# A Minibinder on a Deazaflavin-Dependent Oxidoreductase: Substitutions at the Interface

The target is a nitroreductase family deazaflavin-dependent oxidoreductase from Mycobacteriales.

Target sequence: MPVSEVKHVNEAVIAEFRANAGKVGGILDGIPVVLLHHTGAKTGQPRITPLCLFELGDRRFVPGSFSGRPIDPAWVHNVRAHPDIRAEIGTHTYTATARELPTTERDPIFNQLAETIPTYAQYQARTERVIPIFELTNLRRIDN

Starting minibinder, the first reference: GKTPLEAFKEELERLVARYRARLGLPPGTSPRAVGNAAAASATVPEEDLDFLAFLFLDSPEDD

Computed backbone of the complex, before any changes:
């Protein structure tokens, strides 16, 4: 799929998320979604990326899987450069810190993710890149 | 006309239905469960796997 078509899909997902109390319906129904607000590492420009949110207890993670492509997605580079981010979850907006998991924490979390969602094991198998995992920490609600 | 999101969702639905049938999964199997079962299969073409990745919002971004 061309990148220009993917951008239109993401913009429409963001619009539906916001119009539907943090839910995206139809074939995407039931995905726990976060809108990640991140800052361009080079440009300083604000960006918003809808991501699947992986929850374990009260901990929240976003993997930089990029469907197993050999490079990191742009948001990974951005949150490495600017780890203080905003997250929209449900109807609320939070400030948070995107903490990249060190390997000793990353590996067990990725294994739990892959046991729950075998697709992530396939993404890792497609690439030599070690797919990073970021934890969203220090969530503080800033709306309402 | 259909919006780009509606057209995208319909194409993804067709792909999911194809894999649900091919893998003999129950009719109520969720799209993500179908995607997971397809990804576990050694025979999924790479372009289908790329398209199924959208069931997890795992798409490229513009730089």
């Amino acid at each position: 799929m061309p990148v220009s078509e993917v951008k239109h899909v993401n913009e429409a997902v963001i619009a539906e998320f916001r119009a539907n109390a943090g839910k995206v319906g139809g074939i995407l129904d039931g995905i726990p979604v976060v809108l990640l607000h991140h800052t361009g590492a080079k440009t300083g420009q604000p960006r918003i990326t809808p991501l699947c949110l992986f929850e374990l207890g009260d901990r929240r993670f976003v993997p930089g899987s990029f469907s197993g492509r050999p490079i990191d997605p742009a948001w990974v580079h951005n949150v490495r450069a600017h780890p203080d981010i905003r997250a929209e979850i449900g109807t609320h907006t939070y400030t948070a810190t995107a903490r990249e998991l060190p390997t000793t924490e990353r590996d067990p979390i990725f294994n739990q993710l892959a046991e729950t969602i075998p697709t992530y094991a396939q993404y890792q198998a497609r690439t030599e890149r070690v797919i990073p995992i970021f934890e969203l920490t220090n969530l503080r609600r800033i709306d309402n | 006309g259909k919006t780009p999101l509606e057209a995208f969702k319909e194409e993804l639905e067709r792909l999911v239905a194809r894999y649900r049938a091919r893998l003999g999964l129950p009719p109520g199997t969720s799209p993500r469960a179908v995607g997971n079962a397809a990804a576990a299969s050694a025979t999924v073409p790479e372009e289908d796997l790329d398209f199924l990745a959208f069931l997890f919002l795992d798409s490229p971004e513009d730089d």

The structures and binding outcomes described here are all computed; none is a laboratory measurement.

## P31→I + L55→M

According to the structural model, P31→I + L55→M decreases binding to the target. The reference is kept. In it, P31 on the binder's second helix and L55 on its third both pack against the target's I27. The model does not settle on a placement for the mutant, so there are no new contacts to compare. Both replacements are still nonpolar, which suggests that shape matters here as well as greasiness. Because the substitutions come together, the loss cannot be assigned to either.

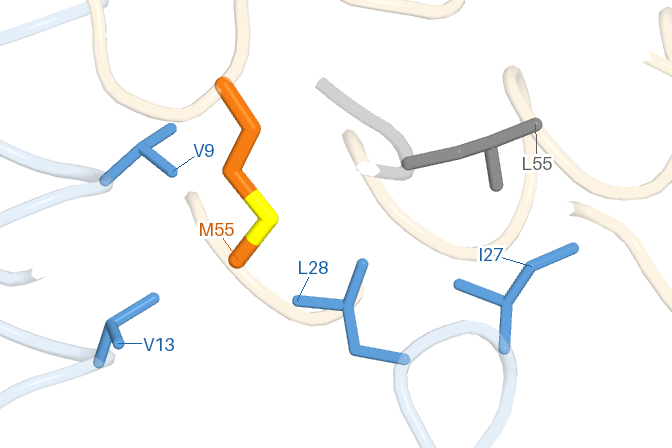
L55→M, overlaid on the reference pose, near V9, V13, I27 and L28 of the target (old side chain gray, new one orange, target residues blue). Only one of the repeated predictions is pictured each time, with dashes for its possible hydrogen bonds; only those that persist from model to model count as bonds in the text.

## R32→Y + D58→F

If R32→Y + D58→F is engineered into this binder, the target is predicted to find it a looser partner. The reference does not change. Its R32, on the second helix, packs on the target's I31 and its side chain hydrogen-bonds to the backbone of D29 and G30. Its D58, in the loop after the third helix, hydrogen-bonds to S65 and to the backbone of F66 and S67. The mutant's placement is too uncertain to show what replaces these contacts. A likely factor is that phenylalanine has no polar group in its side chain with which to renew the bonds of D58, though the change at R32 may also contribute.

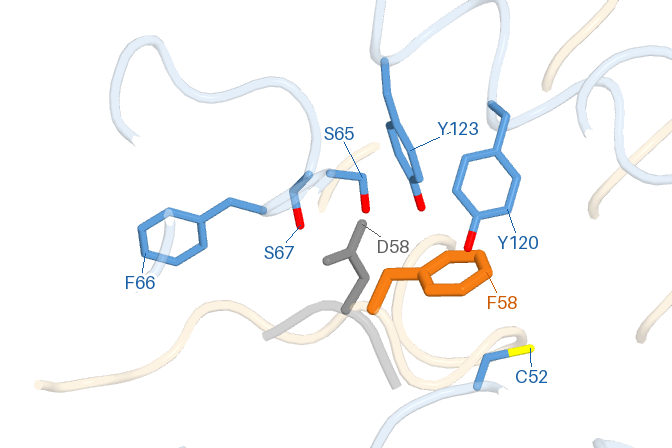
D58→F beside C52, S65, F66, S67, Y120 and Y123 of the target.

## L5→R + L55→M

The predicted affinity of the L5→R + L55→M mutant for the target decreases sharply. The reference is retained. There, L5 on the first helix packs on the target's A12, while L55 packs on I27. Once more the model gives no dependable placement. Putting a charged arginine where a nonpolar leucine meets a small alanine is a plausible source of trouble. L55→M, however, is also present in an earlier mutant that is predicted to be weaker, so the effect of L5→R is not isolated.

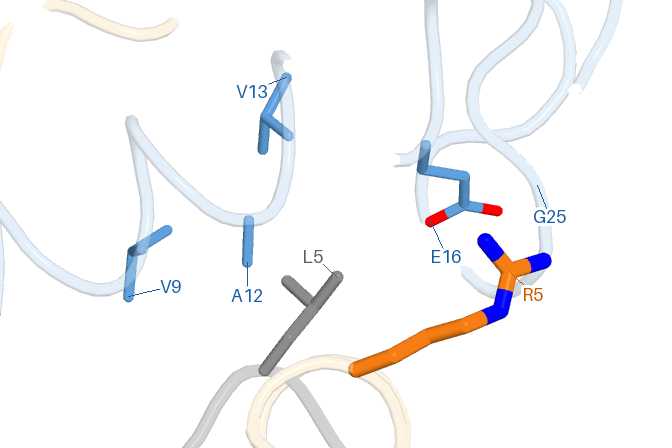
L5→R, overlaid on the reference pose, near V9, A12, V13, E16 and G25 of the target.

## R32→I + D50→Q

For the R32→I + D50→Q mutant, the predicted binding affinity holds about steady. With no gain, the reference stays in place. I32 still packs on the target's I31 but gives up the hydrogen bonds of R32 to the backbone of D29 and G30. At position 50, on the third helix, aspartate forms salt bridges with the target's R69 and R126; glutamine is uncharged and only grazes R69. Elsewhere, L49 no longer packs on R126, nor L57 on I31. So many lost contacts would suggest a weaker mutant, and the contacts do not explain why the prediction holds. The nonpolar match between I32 and I31 may offset part of the loss.

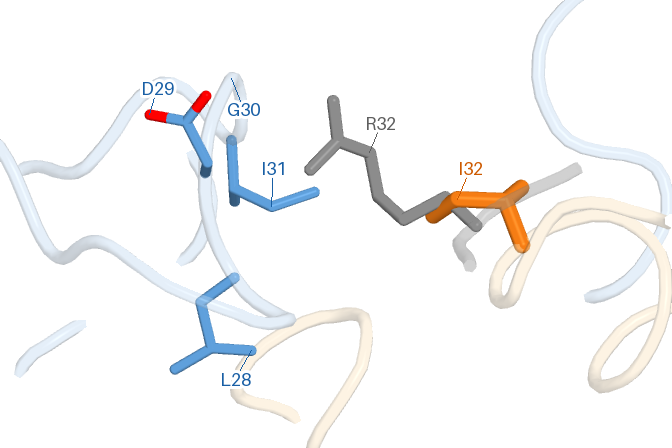
R32→I near L28, D29, G30 and I31 of the target.

## E13→R + L49→K

According to the structural model, E13→R + L49→K leaves binding to the target about unaffected. The reference is not replaced. On the first helix, R13 packs on the target's I27 just as E13 does. On the third helix, L49 packs on Q122 and R126, whereas K49 has only slight contact with R126, a residue of like charge. The binder's D63, near the end of the chain, gains a salt bridge with the target's R47. That new pairing of opposite charges may compensate for the weaker contact at position 49.

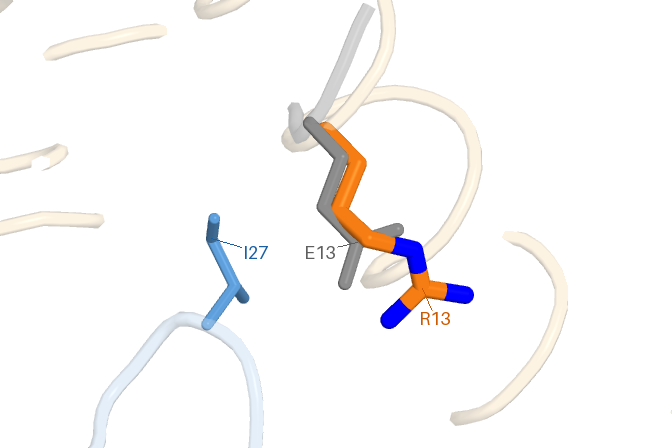
E13→R against I27 of the target.

## A53→K + L55→W

If A53→K + L55→W is engineered into this binder, the target is predicted to find it a looser partner. The reference carries on unchanged. Its A53 packs on the target's Y123 and its L55 on I27, both from the third helix. The mutant has no reliable modelled placement. Both new side chains are much larger than the old ones, so crowding is a reasonable inference, but the pair does not show which substitution costs more.

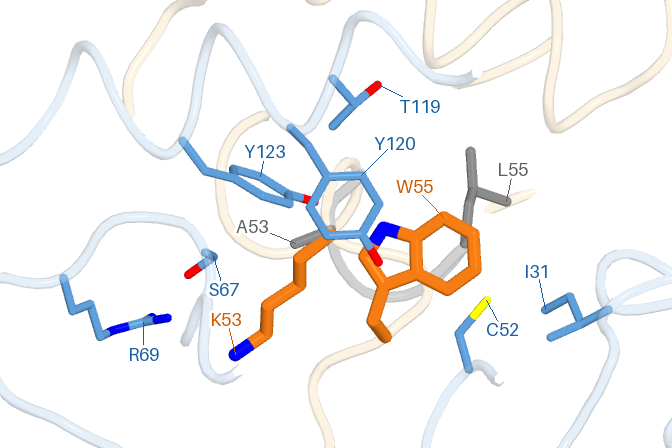
A53→K and L55→W, overlaid on the reference pose, with I31, C52, S67, R69, T119, Y120 and Y123 of the target.

## L49→K + F56→P

The predicted affinity of the L49→K + F56→P mutant for the target decreases. The reference remains. In it, L49 packs on the target's Q122 and R126, and F56, near the end of the third helix, packs on I117 and T119. The model cannot place the mutant with any certainty. Proline lacks the broad aromatic ring of phenylalanine and fits poorly within a helix, so F56→P is a likely contributor. L49→K accompanies E13→R in an earlier mutant with no predicted loss, which fits this reading without proving it.

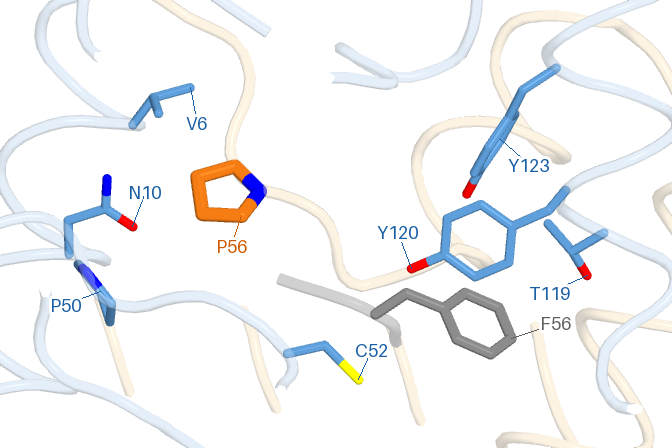
F56→P, overlaid on the reference pose, near V6, N10, P50, C52, T119, Y120 and Y123 of the target.

## A53→I

For the A53→I mutant, the predicted binding affinity declines. The reference is unaltered. This substitution stands alone, so the predicted loss belongs to it. A53 is a small residue packed on the target's Y123, and the model finds no trustworthy placement once isoleucine takes over. The likely reason is size: the branched side chain needs room that alanine does not.

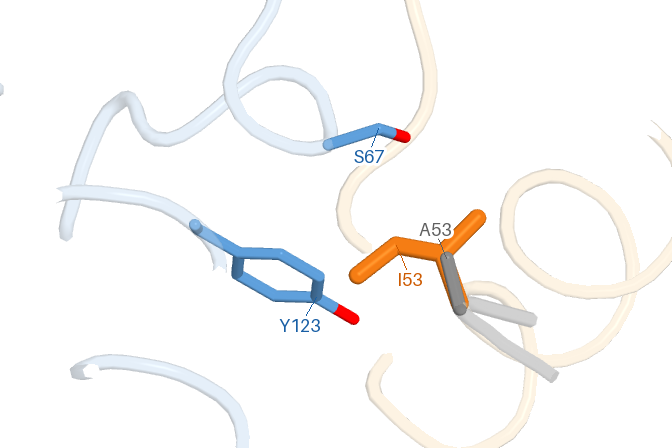
A53→I beside S67 and Y123 of the target.

## L5→Y + K9→Q

According to the structural model, L5→Y + K9→Q increases binding to the target. Both substitutions are carried forward, and this mutant becomes the reference. L5 packs only on the target's A12; Y5 packs on A12, V13, E16 and V24, and its side chain hydrogen-bonds to the backbone of G25. One turn along the first helix, K9 gives up a salt bridge with E16 and a hydrogen bond to the backbone of G25. Q9 instead bonds to the backbone of I27 and packs on G26 and I27. Some contacts made by F8, L49 and L57 disappear. Tyrosine's large, partly polar ring may suit this mixed surface, but the two substitutions share the credit.

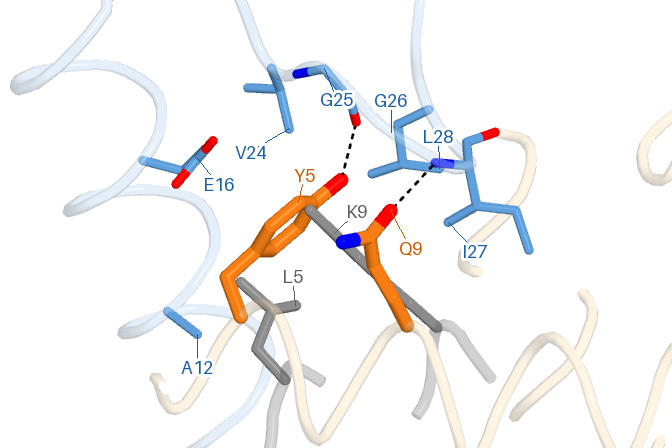
L5→Y and K9→Q near A12, E16, V24, G25, G26, I27 and L28 of the target.

## A53→I + E61→Q

If A53→I + E61→Q is engineered into this binder, the target is predicted to find it a much looser partner. The reference keeps Y5 and Q9 and gains nothing new. In it, A53 lightly touches the target's S67 and Y123, and E61, in the final loop, lightly touches N10. I53 packs more fully on S67 and Y123, while Q61 has no lasting contact. The contacts alone do not explain so large a loss. Crowding at position 53 is possible, in line with the predicted decline for A53→I by itself.

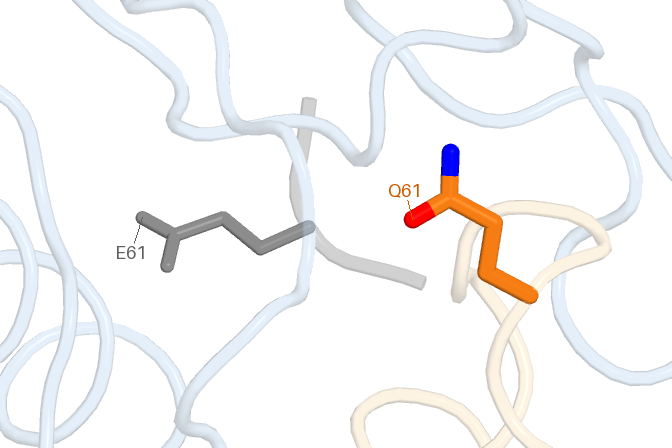
E61→Q, with the reference binder overlaid on the mutant's pose and no target residue close enough to be drawn.

## E46→M + F54→M

The predicted affinity of the E46→M + F54→M mutant for the target is about maintained. The reference is left as it is. At the start of the third helix, its E46 forms a salt bridge with the target's R69; M46 has only a slight contact with R126. Further along, F54 packs on V6 and V9, while M54 keeps V9 alone. The binder's F8 gains packing on L28. Methionine at position 54 is still nonpolar against the target's valine, which may help limit the cost.

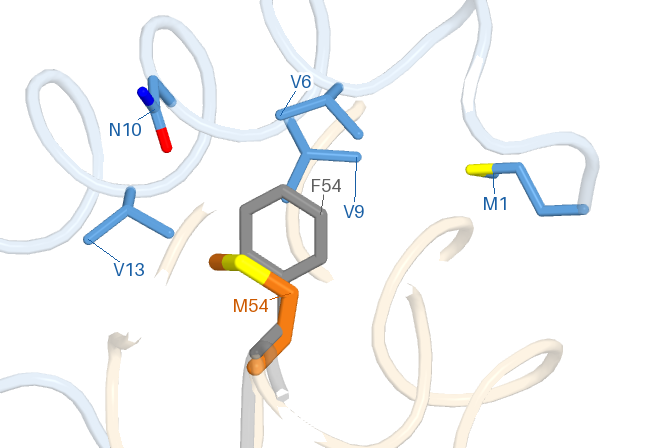
F54→M near M1, V6, V9, N10 and V13 of the target.

## G35→S + E46→S

For the G35→S + E46→S mutant, the predicted binding affinity declines. The reference persists. Position 35, on the second helix, lightly touches the target's T119 both before and after. S46 loses the salt bridge with R69 and only brushes R126. L49 gains packing on R126 and F56 on Y120, but A40 loses Q122. Serine is short and uncharged, so it cannot replace the salt bridge. Yet E46→M also loses it, in a mutant with no predicted penalty, so G35→S may share the cost.

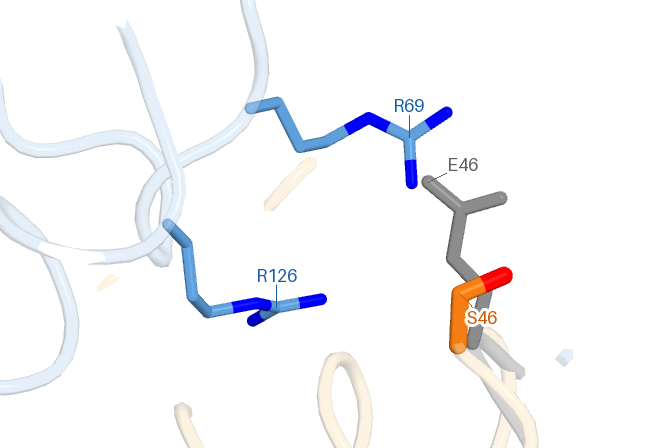
E46→S near R69 and R126 of the target.

## F8→Y

According to the structural model, F8→Y greatly decreases binding to the target. The reference keeps its phenylalanine. The substitution is a single one, and Y8 still packs on the target's V9 from the first helix. Other contacts shift: A39 packs on T119 and forms a backbone hydrogen bond to Q122, and L49 packs on R126, while Q9 loses packing on I27, N36 on T119 and A40 on Q122. The exchange does not obviously account for a large loss. One inference is that tyrosine's added polar group is unwelcome beside nonpolar V9, where it gains no recorded hydrogen bond.

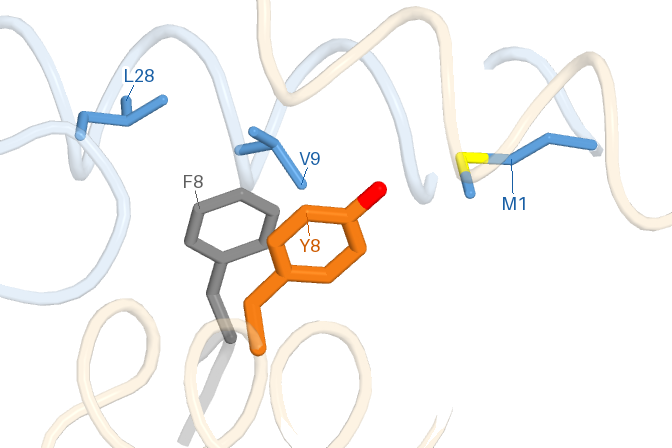
F8→Y near M1, V9 and L28 of the target.

## E46→Q

If E46→Q is engineered into this binder, the target is predicted to find it a tighter partner. Q46 joins Y5 and Q9 in the new reference. The salt bridge between E46 and the target's R69 is gone, but Q46 packs on R69 and its side chain hydrogen-bonds to S67. The binder's S41 also gains a backbone hydrogen bond to R126. Glutamine is uncharged but still polar and long, which may let it serve both neighbors. As the only substitution here, it carries the predicted gain.

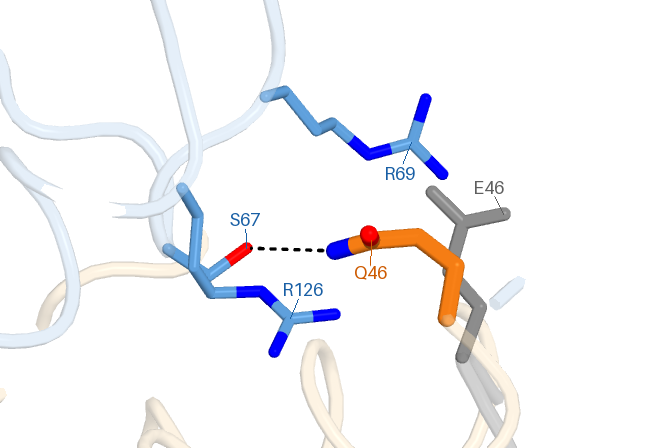
E46→Q near S67, R69 and R126 of the target.

## Q9→R + N36→H

The predicted affinity of the Q9→R + N36→H mutant for the target decreases. The reference holds on to Q9 and N36. R9 still packs on the target's G26 and I27 but loses the hydrogen bond to the backbone of I27. On the second helix, H36 packs on P118 and T119, adds Q122 and keeps the hydrogen bond to the backbone of T119, but loses the one to that residue's side chain. The lost polar contacts may outweigh the extra packing; their separate costs are unknown.

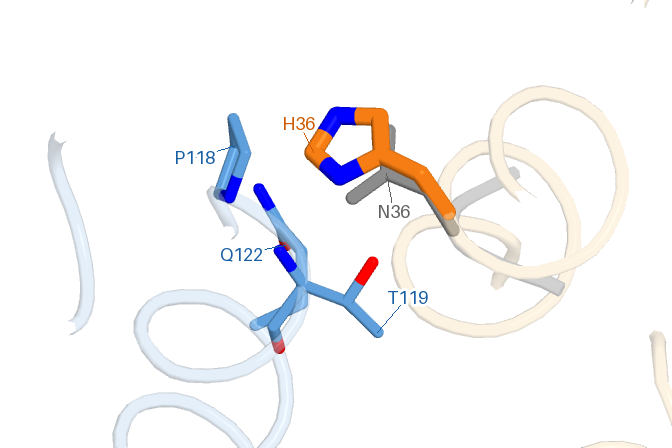
N36→H near P118, T119 and Q122 of the target.

## E13→R + F54→Y

For the E13→R + F54→Y mutant, the predicted binding affinity improves. R13 and Y54 are carried forward with Y5, Q9 and Q46 as the new reference. E13 only lightly touches the target's I27, whereas R13 packs on it. Y54 keeps packing on V9 but loses M1 and V6, and Q9 loses G26. The longer arginine may cover I27 better. Since contacts shrink at position 54, its part in the gain is unclear, and the pair cannot be separated.

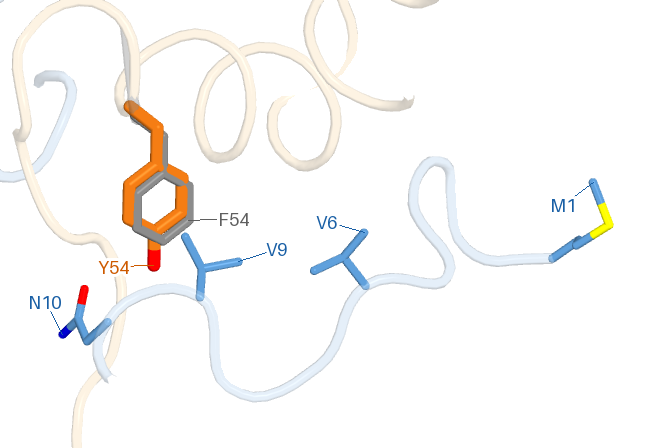
F54→Y near M1, V6, V9 and N10 of the target.

## Y5→D + E47→Q

According to the structural model, Y5→D + E47→Q greatly decreases binding to the target. The reference keeps Y5 and E47. D5 packs only on the target's A12, losing V13, E16 and the hydrogen bond to the backbone of G25. On the third helix, E47 packs on V3, while Q47 has no stable contact. Q9 also loses its bond to the backbone of I27, and R13 its packing there. New contacts from F8, Q46 and L49 do not prevent the predicted loss. Aspartate is small and shares its negative charge with nearby E16, a plausible handicap, though E47→Q may add to it.

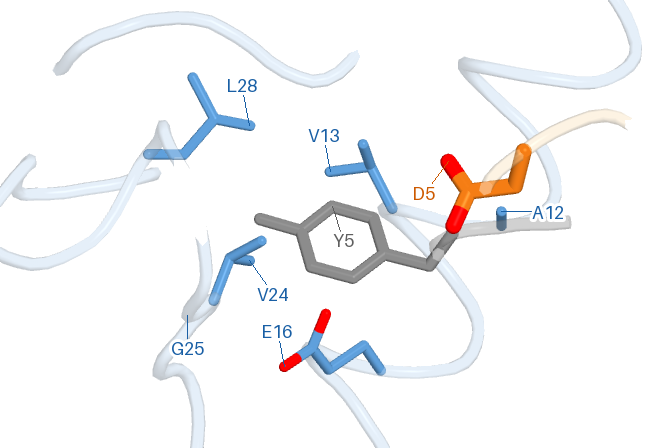
Y5→D near A12, V13, E16, V24, G25 and L28 of the target.

## The final design

The best design overall is the last reference, with L5→Y, K9→Q, E13→R, E46→Q and F54→Y. Its predicted improvement over the starting binder is large.

Final minibinder: GKTPYEAFQEELRRLVARYRARLGLPPGTSPRAVGNAAAASATVPQEDLDFLAYLFLDSPEDD

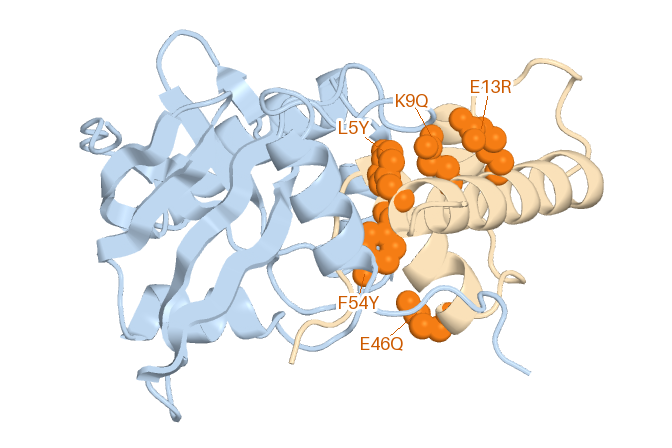
The whole final complex, with the target pale blue, the binder pale orange and the side chains that differ from the start shown as orange spheres.

## What this target wants from a binder

On the first helix, the predictions favor a large aromatic residue with some polarity at position 5, where Y5 packs on the target's A12, V13 and E16 and bonds to the backbone of G25. Both mutants with a charged residue there are predicted to be much weaker, though each carries a second substitution. Position 8 favors purely nonpolar phenylalanine; tyrosine alone brings a large predicted loss. Glutamine at position 9 and arginine at position 13 both meet I27 in the final design, but their gains come in pairs.

On the second helix, N36 is worth keeping for its hydrogen bonds to T119. Replacing it is tested only alongside Q9→R, so this advice is tentative. Position 32 seems more tolerant, since isoleucine appears in a mutant with no predicted loss.

On the third helix, position 46 favors glutamine, long and polar, near S67 and R69. Position 53 should stay small: isoleucine alone is predicted to weaken binding. L55 is best left as leucine, since every mutant that changes it is predicted to be weaker, always with a partner substitution. F56 also looks worth keeping as an aromatic contact for I117 and T119. Position 54 accepts tyrosine in the final design, with its own effect unresolved.

In the last loop, D58 bonds to S65 and to the backbone of F66 and S67, so an acidic residue is the cautious choice. Overall, the predictions favor nonpolar packing around V9 and I27, polar side chains where the target offers hydrogen bonds, and restraint with bulk at position 53. A contact count is a poor guide by itself: some mutants keep or gain contacts and are still predicted to bind less well.